Side-chain recognition between a minibinder and a bacterial phosphatase domain protein

The target was a phosphotyrosine protein phosphatase I domain-containing protein from Microbacteriaceae, and the sequence used may represent a single domain. Its binding site consisted mostly of loops, which presented aromatic and aliphatic side chains alongside exposed backbone groups. Every structure and binding outcome described here came from computational prediction, not from measurement.

Target sequence: MRASTPFAIVTICTGNICRSPAMDLLLAHELATAAGGDGPRFTVSSAGTHAMTGWPVNPPMDGLLEAHGVDAADVRGFVARQATRSLLADAGLILTATREHREWVVDHAPSTVRRAFTLTEFADAVTRASASELSPAELVAWAAAHRPSSGVVSRDRATRRGYAEGDVLDPYGEGDAAYEAAFAQIATATEVIASALRATVD

Starting minibinder, 78 residues: SRERRRLFRNFAIDVHQYSFEKKGESPFATVKSPEELFAKMEEGLSKETQEKLAKEFLERFGIKEAKNVDSLLEYLSQ

The predicted pose of the binder on its target:
Amino acid sequence: MRASTPFAIVTICTGNICRSPAMDLLLAHELATAAGGDGPRFTVSSAGTHAMTGWPVNPPMDGLLEAHGVDAADVRGFVARQATRSLLADAGLILTATREHREWVVDHAPSTVRRAFTLTEFADAVTRASASELSPAELVAWAAAHRPSSGVVSRDRATRRGYAEGDVLDPYGEGDAAYEAAFAQIATATEVIASALRATVD
Amino acid sequence: SRERRRLFRNFAIDVHQYSFEKKGESPFATVKSPEELFAKMEEGLSKETQEKLAKEFLERFGIKEAKNVDSLLEYLSQ
């Protein structure tokens, strides 16, 4: 039996200190019990488009993660890093906070076009799939083939920079309620995604 | 203080984002102290830009104890 490589998931936001660390750590938390016959099935990591390299998770996101039950050592040990083309190209699934981040990923690593999704886009897609008959890679390919039509972009709900429907808004500088809203949105989506990924077959 | 350390990090984020947006790169992500951040700002940004960033930050966070680059450095170093 040859050793298999775990399926790699990478989360992306701008600084890699707020949104993508939460996506990373929550998804890893939810997938911690997903073992194959020869070790863990998944790895989760994150990076930023314009990262604060070397920085920890930015408060209050760190406390929200711990209160949700993510291991404090994992939260405290988190280190921000810059996304590179090779990191992106090697990932089996890339999950971004916003559509703009997804565009950045594809622009910088074009081979990722069928493996890169916004968090909420992928969460929605997997609710419509029969994951129990698919490998992780097949689930991702299925999601890419079943993307919804571009929805209406509501600029009335995005007061800054033209956020798309379902984007996780940047909570930085917007107060604790913005962090709580972003966290809740991320936690809901990662739970859906983790459930689908756990159901997949190797 | 803990509040000052958090404000320092937030200002470093603002300066870092500005540098990436304008120059496609930033030396500010690795700074460990207010003194290092402001030294790199002085080295790499015009005085006008430094004062603009400081003013915007002070207004956003409602900091009344500082008014300019020099007093912001003093404030964040406490």

The starting binder engaged the site mainly through its first helix. Binder Arg6, Arg9 and Ala12 covered target Trp55, Pro56 and Pro59, while binder Asn10, Ile13 and Asp14 gathered around target Tyr172. Farther along, binder His16 and Phe20 met target His50, and a binder loop reached target Met52 and Trp55. Each round introduced mutations into the best binder so far, called the parent sequence, and was judged against it.

Round 1 tested p.Phe20Tyr in the first helix, where the phenylalanine rested against target His50. The mutation was predicted to weaken binding, and no reliable pose emerged. The added hydroxyl may have been difficult to accommodate.

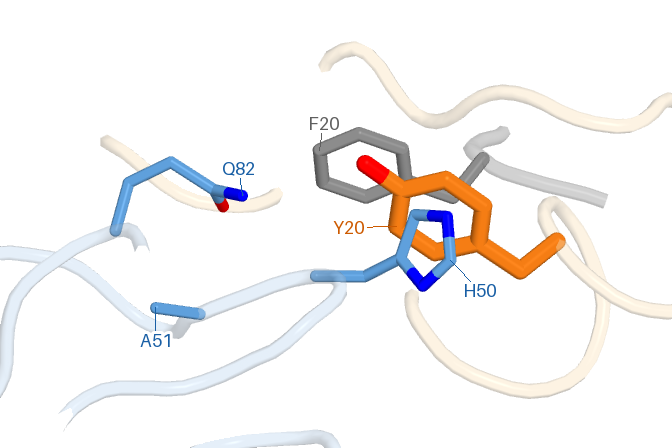
Binder p.Phe20Tyr is shown with target His50, Ala51 and Gln82, with the old side chain gray, the new one orange and target residues blue. Here and below, any dashes link polar atoms that lie close in one sampled model; some don't hold up in repeat predictions, and the text doesn't count them.

In round 2, p.Ile13Trp replaced a first-helix residue that touched target Ile17 and Tyr172. It was predicted to improve binding greatly and entered the parent sequence. The tryptophan gave up target Ile17, kept Tyr172 and reached Thr14, Gly15 and Met52, suggesting that its broad indole ring spanned these loops better than isoleucine. Meanwhile, binder Ala29 exchanged its contacts with target Met52 and Trp55 for a backbone hydrogen bond to Thr53, and binder Val31 gained a backbone hydrogen bond to target Trp55.

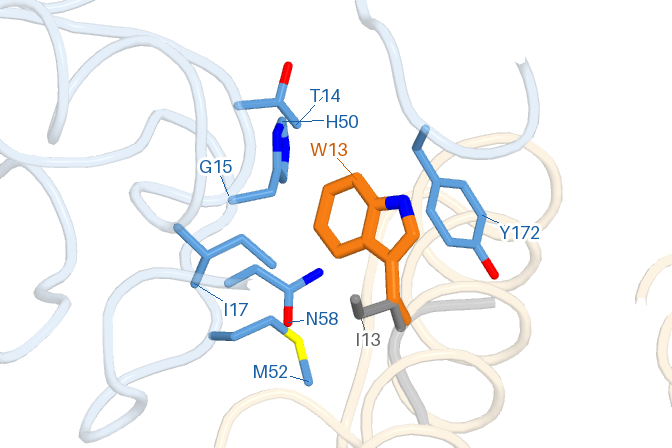
Binder p.Ile13Trp is shown among target Thr14, Gly15, Ile17, Met52 and Tyr172.

Round 3 introduced p.Asn10Trp one helical turn away, where the asparagine lay against target Tyr172 and shared a backbone hydrogen bond with it. Binding was predicted to be severely impaired. The variant could not be placed with confidence, perhaps because an indole was too bulky beside that tyrosine.

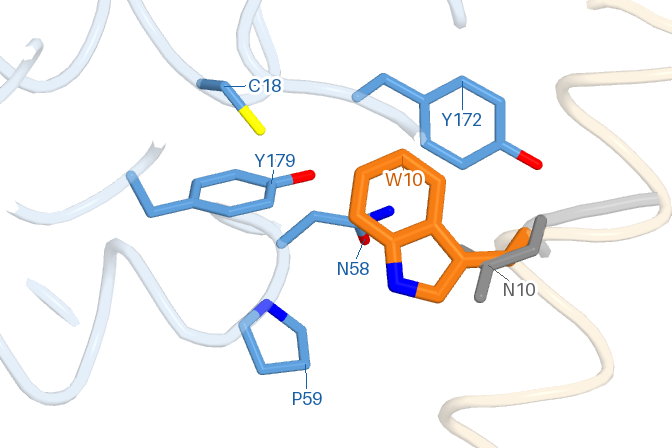
Binder p.Asn10Trp appears with target Asn58, Pro59 and Tyr172.

Round 4 combined p.Ala29Thr + p.Phe57Trp + p.Arg60Met. The loop alanine bonded to the backbone of target Thr53. In the third helix, the phenylalanine grazed target Tyr172, and the arginine grazed Tyr172 and Gly173. The combination was predicted to be very harmful, and without a dependable structure the loss could not be traced to any one mutation.

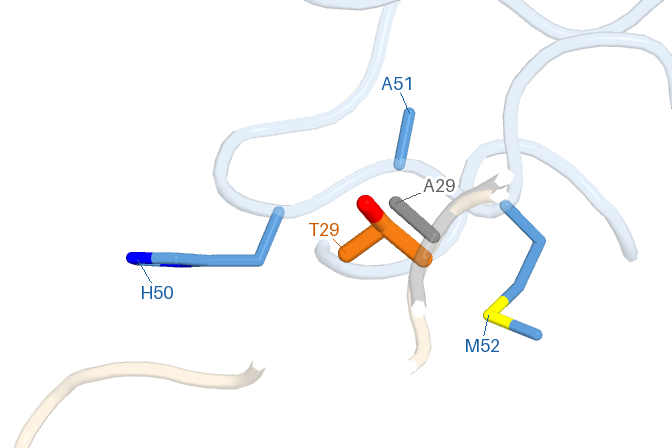
Binder p.Ala29Thr is drawn beside target His50, Ala51 and Met52.

In round 5, p.Ala12Trp + p.Thr30Tyr + p.Val31Met altered a helical alanine lying against target Trp55, a loop threonine brushing target Thr53, and the valine with a backbone hydrogen bond to Trp55. Together they were predicted to diminish binding sharply. The pose was uncertain, but all three side chains grew, so crowding near target Trp55 was plausible.

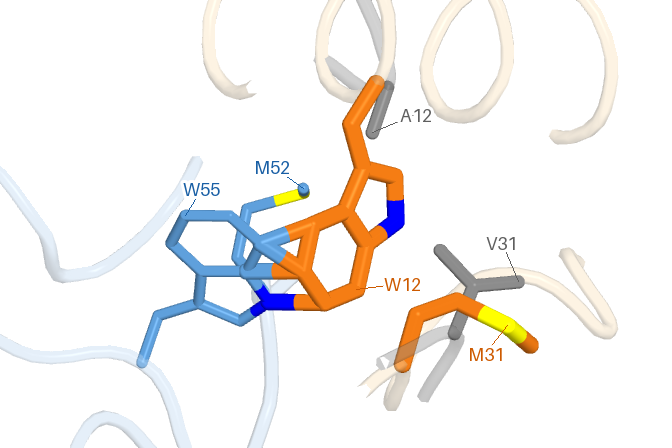
Binder p.Ala12Trp and p.Val31Met are shown with target Met52 and Trp55.

Round 6 paired p.Trp13Tyr + p.Phe20Arg. The tryptophan contacted target Thr14, Gly15, Met52 and Tyr172, and the phenylalanine now touched both Thr14 and His50. This pair was predicted to weaken binding greatly and gave no trustworthy pose. A smaller ring and a new charge could each have disrupted the packing around target Thr14.

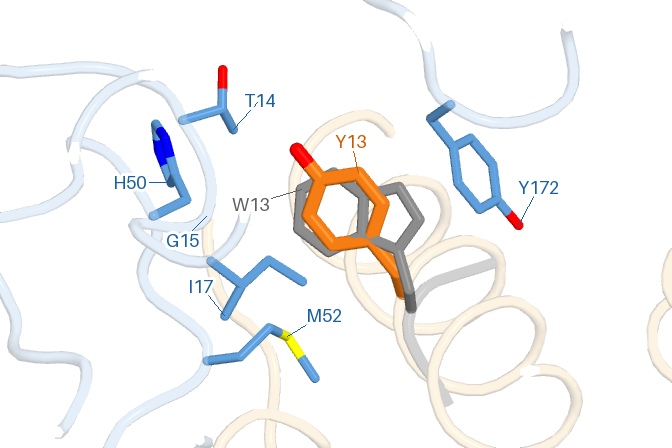
Binder p.Trp13Tyr appears among target Thr14, Gly15, Met52 and Tyr172.

Round 7 tested p.Phe28Met at a loop position that only skimmed target Met52. The mutation was predicted to impair binding, although the methionine settled against Met52. Binder Ala29 gained packing against target Met52 and Thr53, and its backbone hydrogen bond moved from Thr53 to Trp55. Binder Val31 lost its bond to target Trp55, and binder Arg9 left target Pro56. The rearrangement apparently cost more than the closer packing returned.

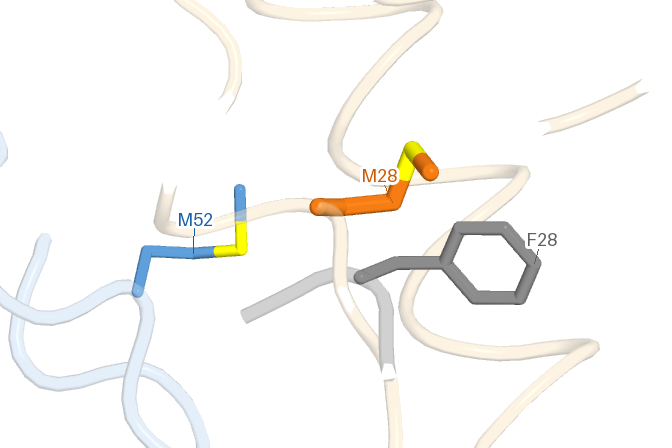
Binder p.Phe28Met is drawn beside target Met52.

Round 8 brought p.Thr30Gly + p.Phe61Trp + p.Leu73Arg. The loop threonine brushed target Thr53, the third-helix phenylalanine rested on target Tyr172, and the fourth-helix leucine had no persistent target contact. The set was predicted to strengthen binding, and all three joined the parent sequence. Binder Trp61 covered target Gly173 as well as Tyr172, binder Gly30 lightly touched target Met52, Thr53 and Trp55, and binder Arg73 found no steady partner. Binder Ala29 lost its bond to target Thr53. The wider aromatic contact may have helped, but its contribution was not isolated.

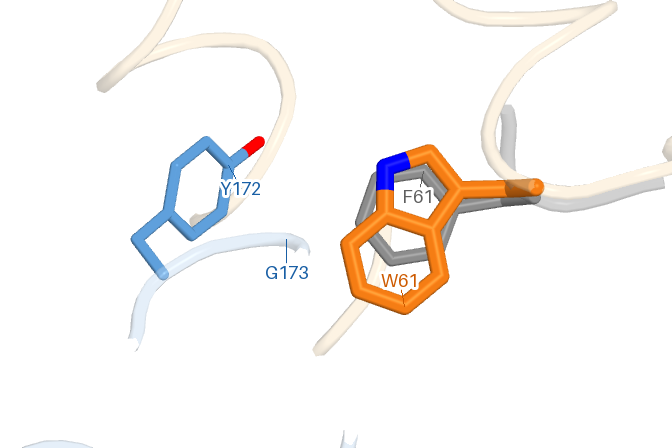
Binder p.Phe61Trp is shown with target Tyr172 and Gly173.

Round 9 examined p.His16Trp + p.Ala29Trp + p.Gly30Thr. The first-helix histidine hydrogen-bonded to the backbone of target His50 and lay against His50 and Met52. The alanine grazed target Ala51 and Met52, and the glycine grazed Met52, Thr53 and Trp55. These mutations were predicted to be highly harmful and left the pose unresolved. Two added indoles may have overfilled the space along this target loop.

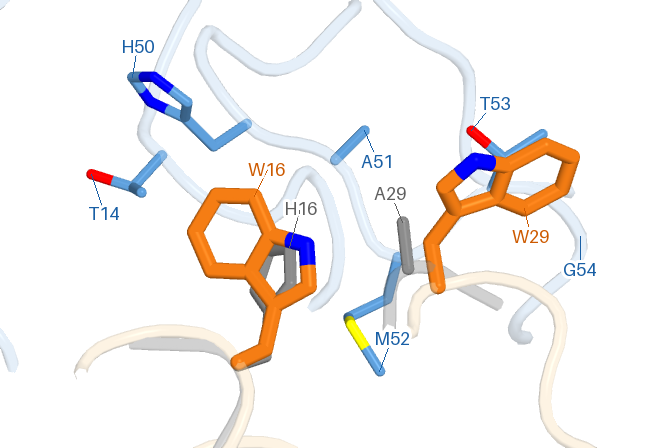
Binder p.His16Trp and p.Ala29Trp, overlaid on the parent's pose, appear with target His50, Ala51, Met52 and Thr53.

In round 10, p.Phe20Arg + p.Val31Leu + p.Phe57Trp changed the ring against target Thr14 and His50, the loop residue bonded to target Trp55, and the ring skimming target Tyr172. Binding was predicted to be much weakened, with no reliable structure to explain why. Arginine at binder position 20 was again a suspect, though it was never tested alone.

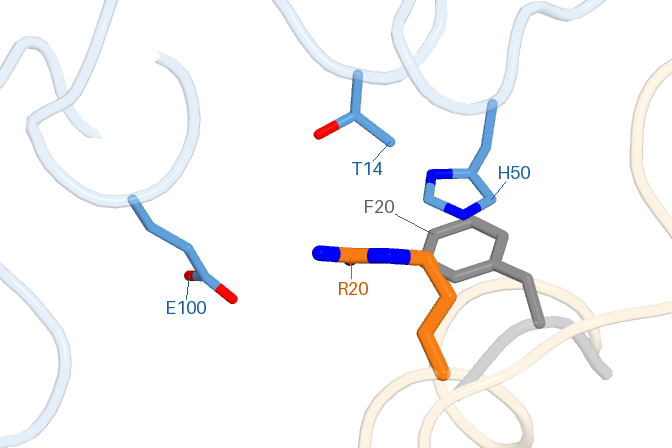
Binder p.Phe20Arg is drawn with target Thr14, His50 and Glu100.

Round 11 applied p.Arg6Lys + p.Trp13Tyr to the first helix, where the arginine lay against target Pro59 and the tryptophan bridged target Thr14, Gly15, Met52 and Tyr172. The pair was predicted to impair binding severely. The lysine only brushed target Pro59, Pro60 and Asp176, while the tyrosine touched Ile17, Met52 and Tyr172 but missed Thr14 and Gly15. Binder His16 gained a hydrogen bond to the backbone of target Ala51 but stopped packing against His50, and binder Phe20 lost target Thr14. Both conservative replacements seemed to have too little reach.

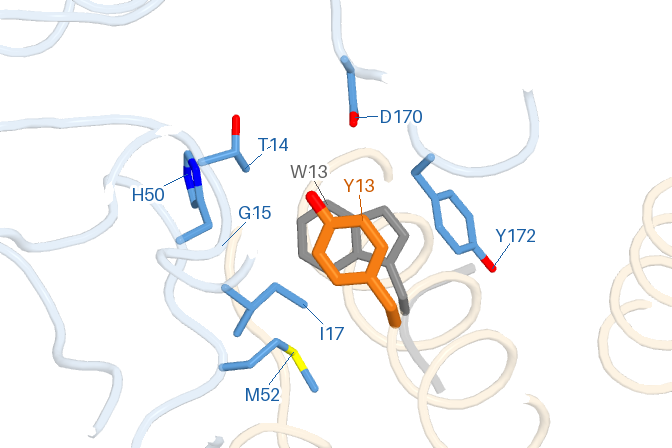
Binder p.Trp13Tyr is shown with target Thr14, Gly15, Ile17, Met52 and Tyr172.

Round 12 tried p.Phe20Gln + p.Arg60Val, replacing the ring against target Thr14 and His50 and the arginine at the fringe of Tyr172 and Gly173. The change was predicted to diminish binding greatly. The glutamine retained only target His50, the valine just grazed Gly173, and binder His16 lost its packing against target His50. Loss of the aromatic surface was a likely cause, although the valine may have contributed.

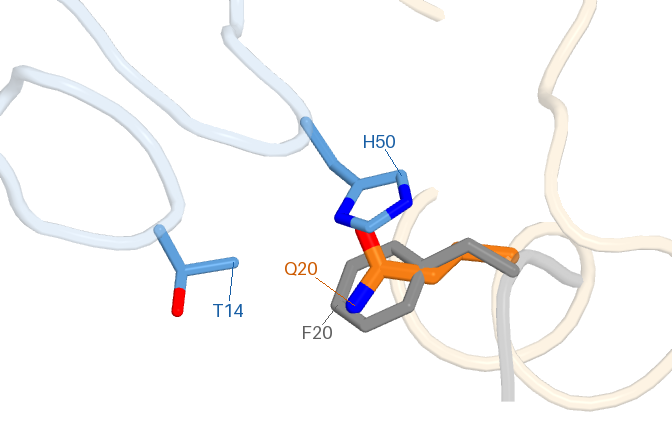
Binder p.Phe20Gln appears beside target Thr14 and His50.

In round 13, p.Trp13Ile restored the original residue in place of the indole spanning target Thr14, Gly15, Met52 and Tyr172. On its own, this was predicted to be very harmful. The isoleucine contacted target Ile17, Trp55 and Tyr172, while binder His16 and Phe20 lost their packing against target His50 and Thr14, respectively. The same losses had accompanied tyrosine in round 11, suggesting that tryptophan also helped seat its helical neighbors.

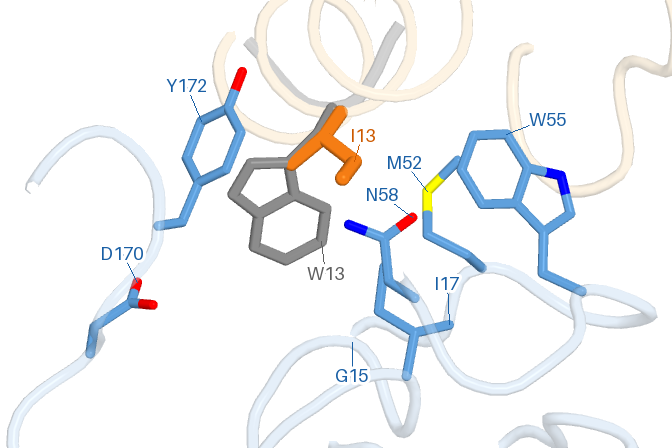
Binder p.Trp13Ile is drawn among target Gly15, Ile17, Met52, Trp55 and Tyr172.

Round 14 combined p.Arg6Trp + p.Arg9Tyr + p.Trp61Met. The two first-helix arginines rested on target Pro59 and Trp55, respectively, and the tryptophan covered target Tyr172 and Gly173. Binding was predicted to be greatly diminished, and no dependable pose was found. Rigid rings may have substituted poorly for flexible arginines, or methionine for the broad indole.

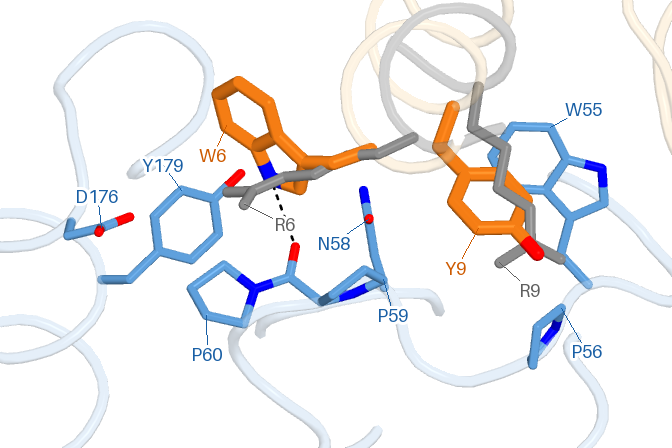
Binder p.Arg6Trp and p.Arg9Tyr are shown with target Trp55, Pro56, Asn58 and Pro59.

Round 15 tested p.Phe20Asn + p.Phe28Leu + p.Val31Ile. The helical phenylalanine touched target Thr14 and His50, the loop phenylalanine skimmed Met52, and the valine bonded to Trp55. The set was predicted to weaken binding. New contacts nevertheless appeared: binder Leu28 made a backbone hydrogen bond to target Trp55, against which binder Ile31 and Phe8 also settled. Binder Arg6 reached target Pro60, and binder Arg9 bonded to the backbone of target Val57. However, the asparagine kept only target His50, and binder His16 no longer lay against that residue. Losses at this end of the site may have outweighed the gains.

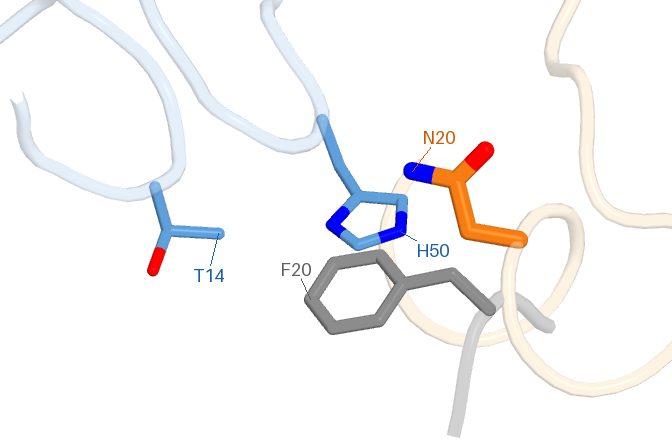
Binder p.Phe20Asn appears with target Thr14 and His50.

Round 16 introduced p.Ser19Ala + p.Ala29Ser. The first-helix serine had no lasting target contact, and the loop alanine lightly touched target Ala51 and Met52. The pair was predicted to boost binding and was carried forward. Binder Ser29 hydrogen-bonded to the backbone of target Ala51 and Thr53, a plausible benefit of a small polar side chain. Binder Ala19 made no steady contact but may have stabilized the helix, so the credit could not be divided.

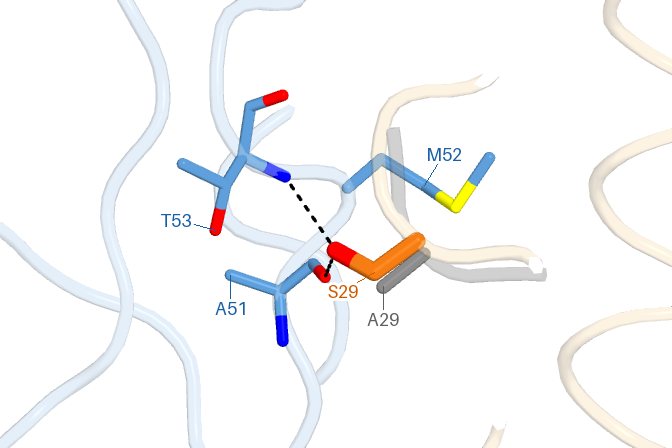
Binder p.Ala29Ser is drawn beside target Ala51, Met52 and Thr53.

The best design overall carried p.Ile13Trp + p.Ser19Ala + p.Ala29Ser + p.Thr30Gly + p.Phe61Trp + p.Leu73Arg. It was predicted to bind far better than the starting design, and its interface was modelled with confidence.

Final sequence: SRERRRLFRNFAWDVHQYAFEKKGESPFSGVKSPEELFAKMEEGLSKETQEKLAKEFLERWGIKEAKNVDSLREYLSQ

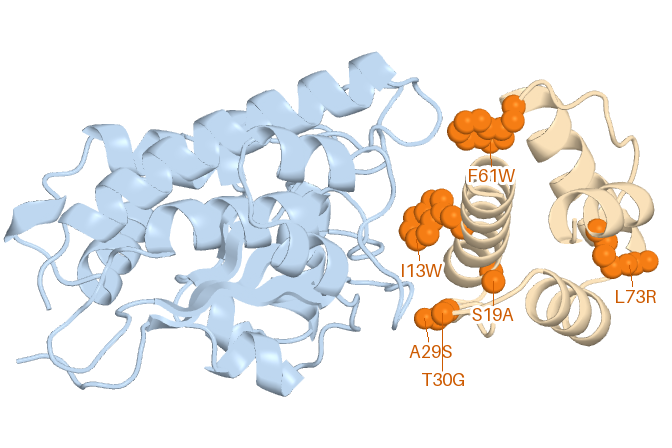
The whole final complex is shown with the target pale blue, the binder pale orange and the side chains that differ from the start as orange spheres.

The predictions favored a binder anchored by tryptophan at position 13, bridging target Thr14, Gly15, Met52 and Tyr172. Beside it, they favored binder His16 for hydrogen bonding to the backbone of target His50, and the nonpolar ring of binder Phe20 against target Thr14 and His50. Target Tyr172 was served by polar binder Asn10 and Asp14 and aromatic Trp61. The target loop from Trp55 to Pro59 was met by the binder's long Arg6 and Arg9, its small Ala12 and a backbone hydrogen bond at Val31, with Arg9 also bonding to target Asn58. Small residues were favored in the binder loop, namely Ser29 and Gly30, although these, like Trp61, arrived only in combinations.

The predictions disfavored a smaller residue at binder position 13, more polar replacements for Phe20, tryptophan at position 10 and methionine at position 28. Combinations that added bulk at positions 12, 16 or 29 to 31 also fared poorly. Extra contacts did not improve predicted binding when they came at the expense of the packing around target Thr14 and His50.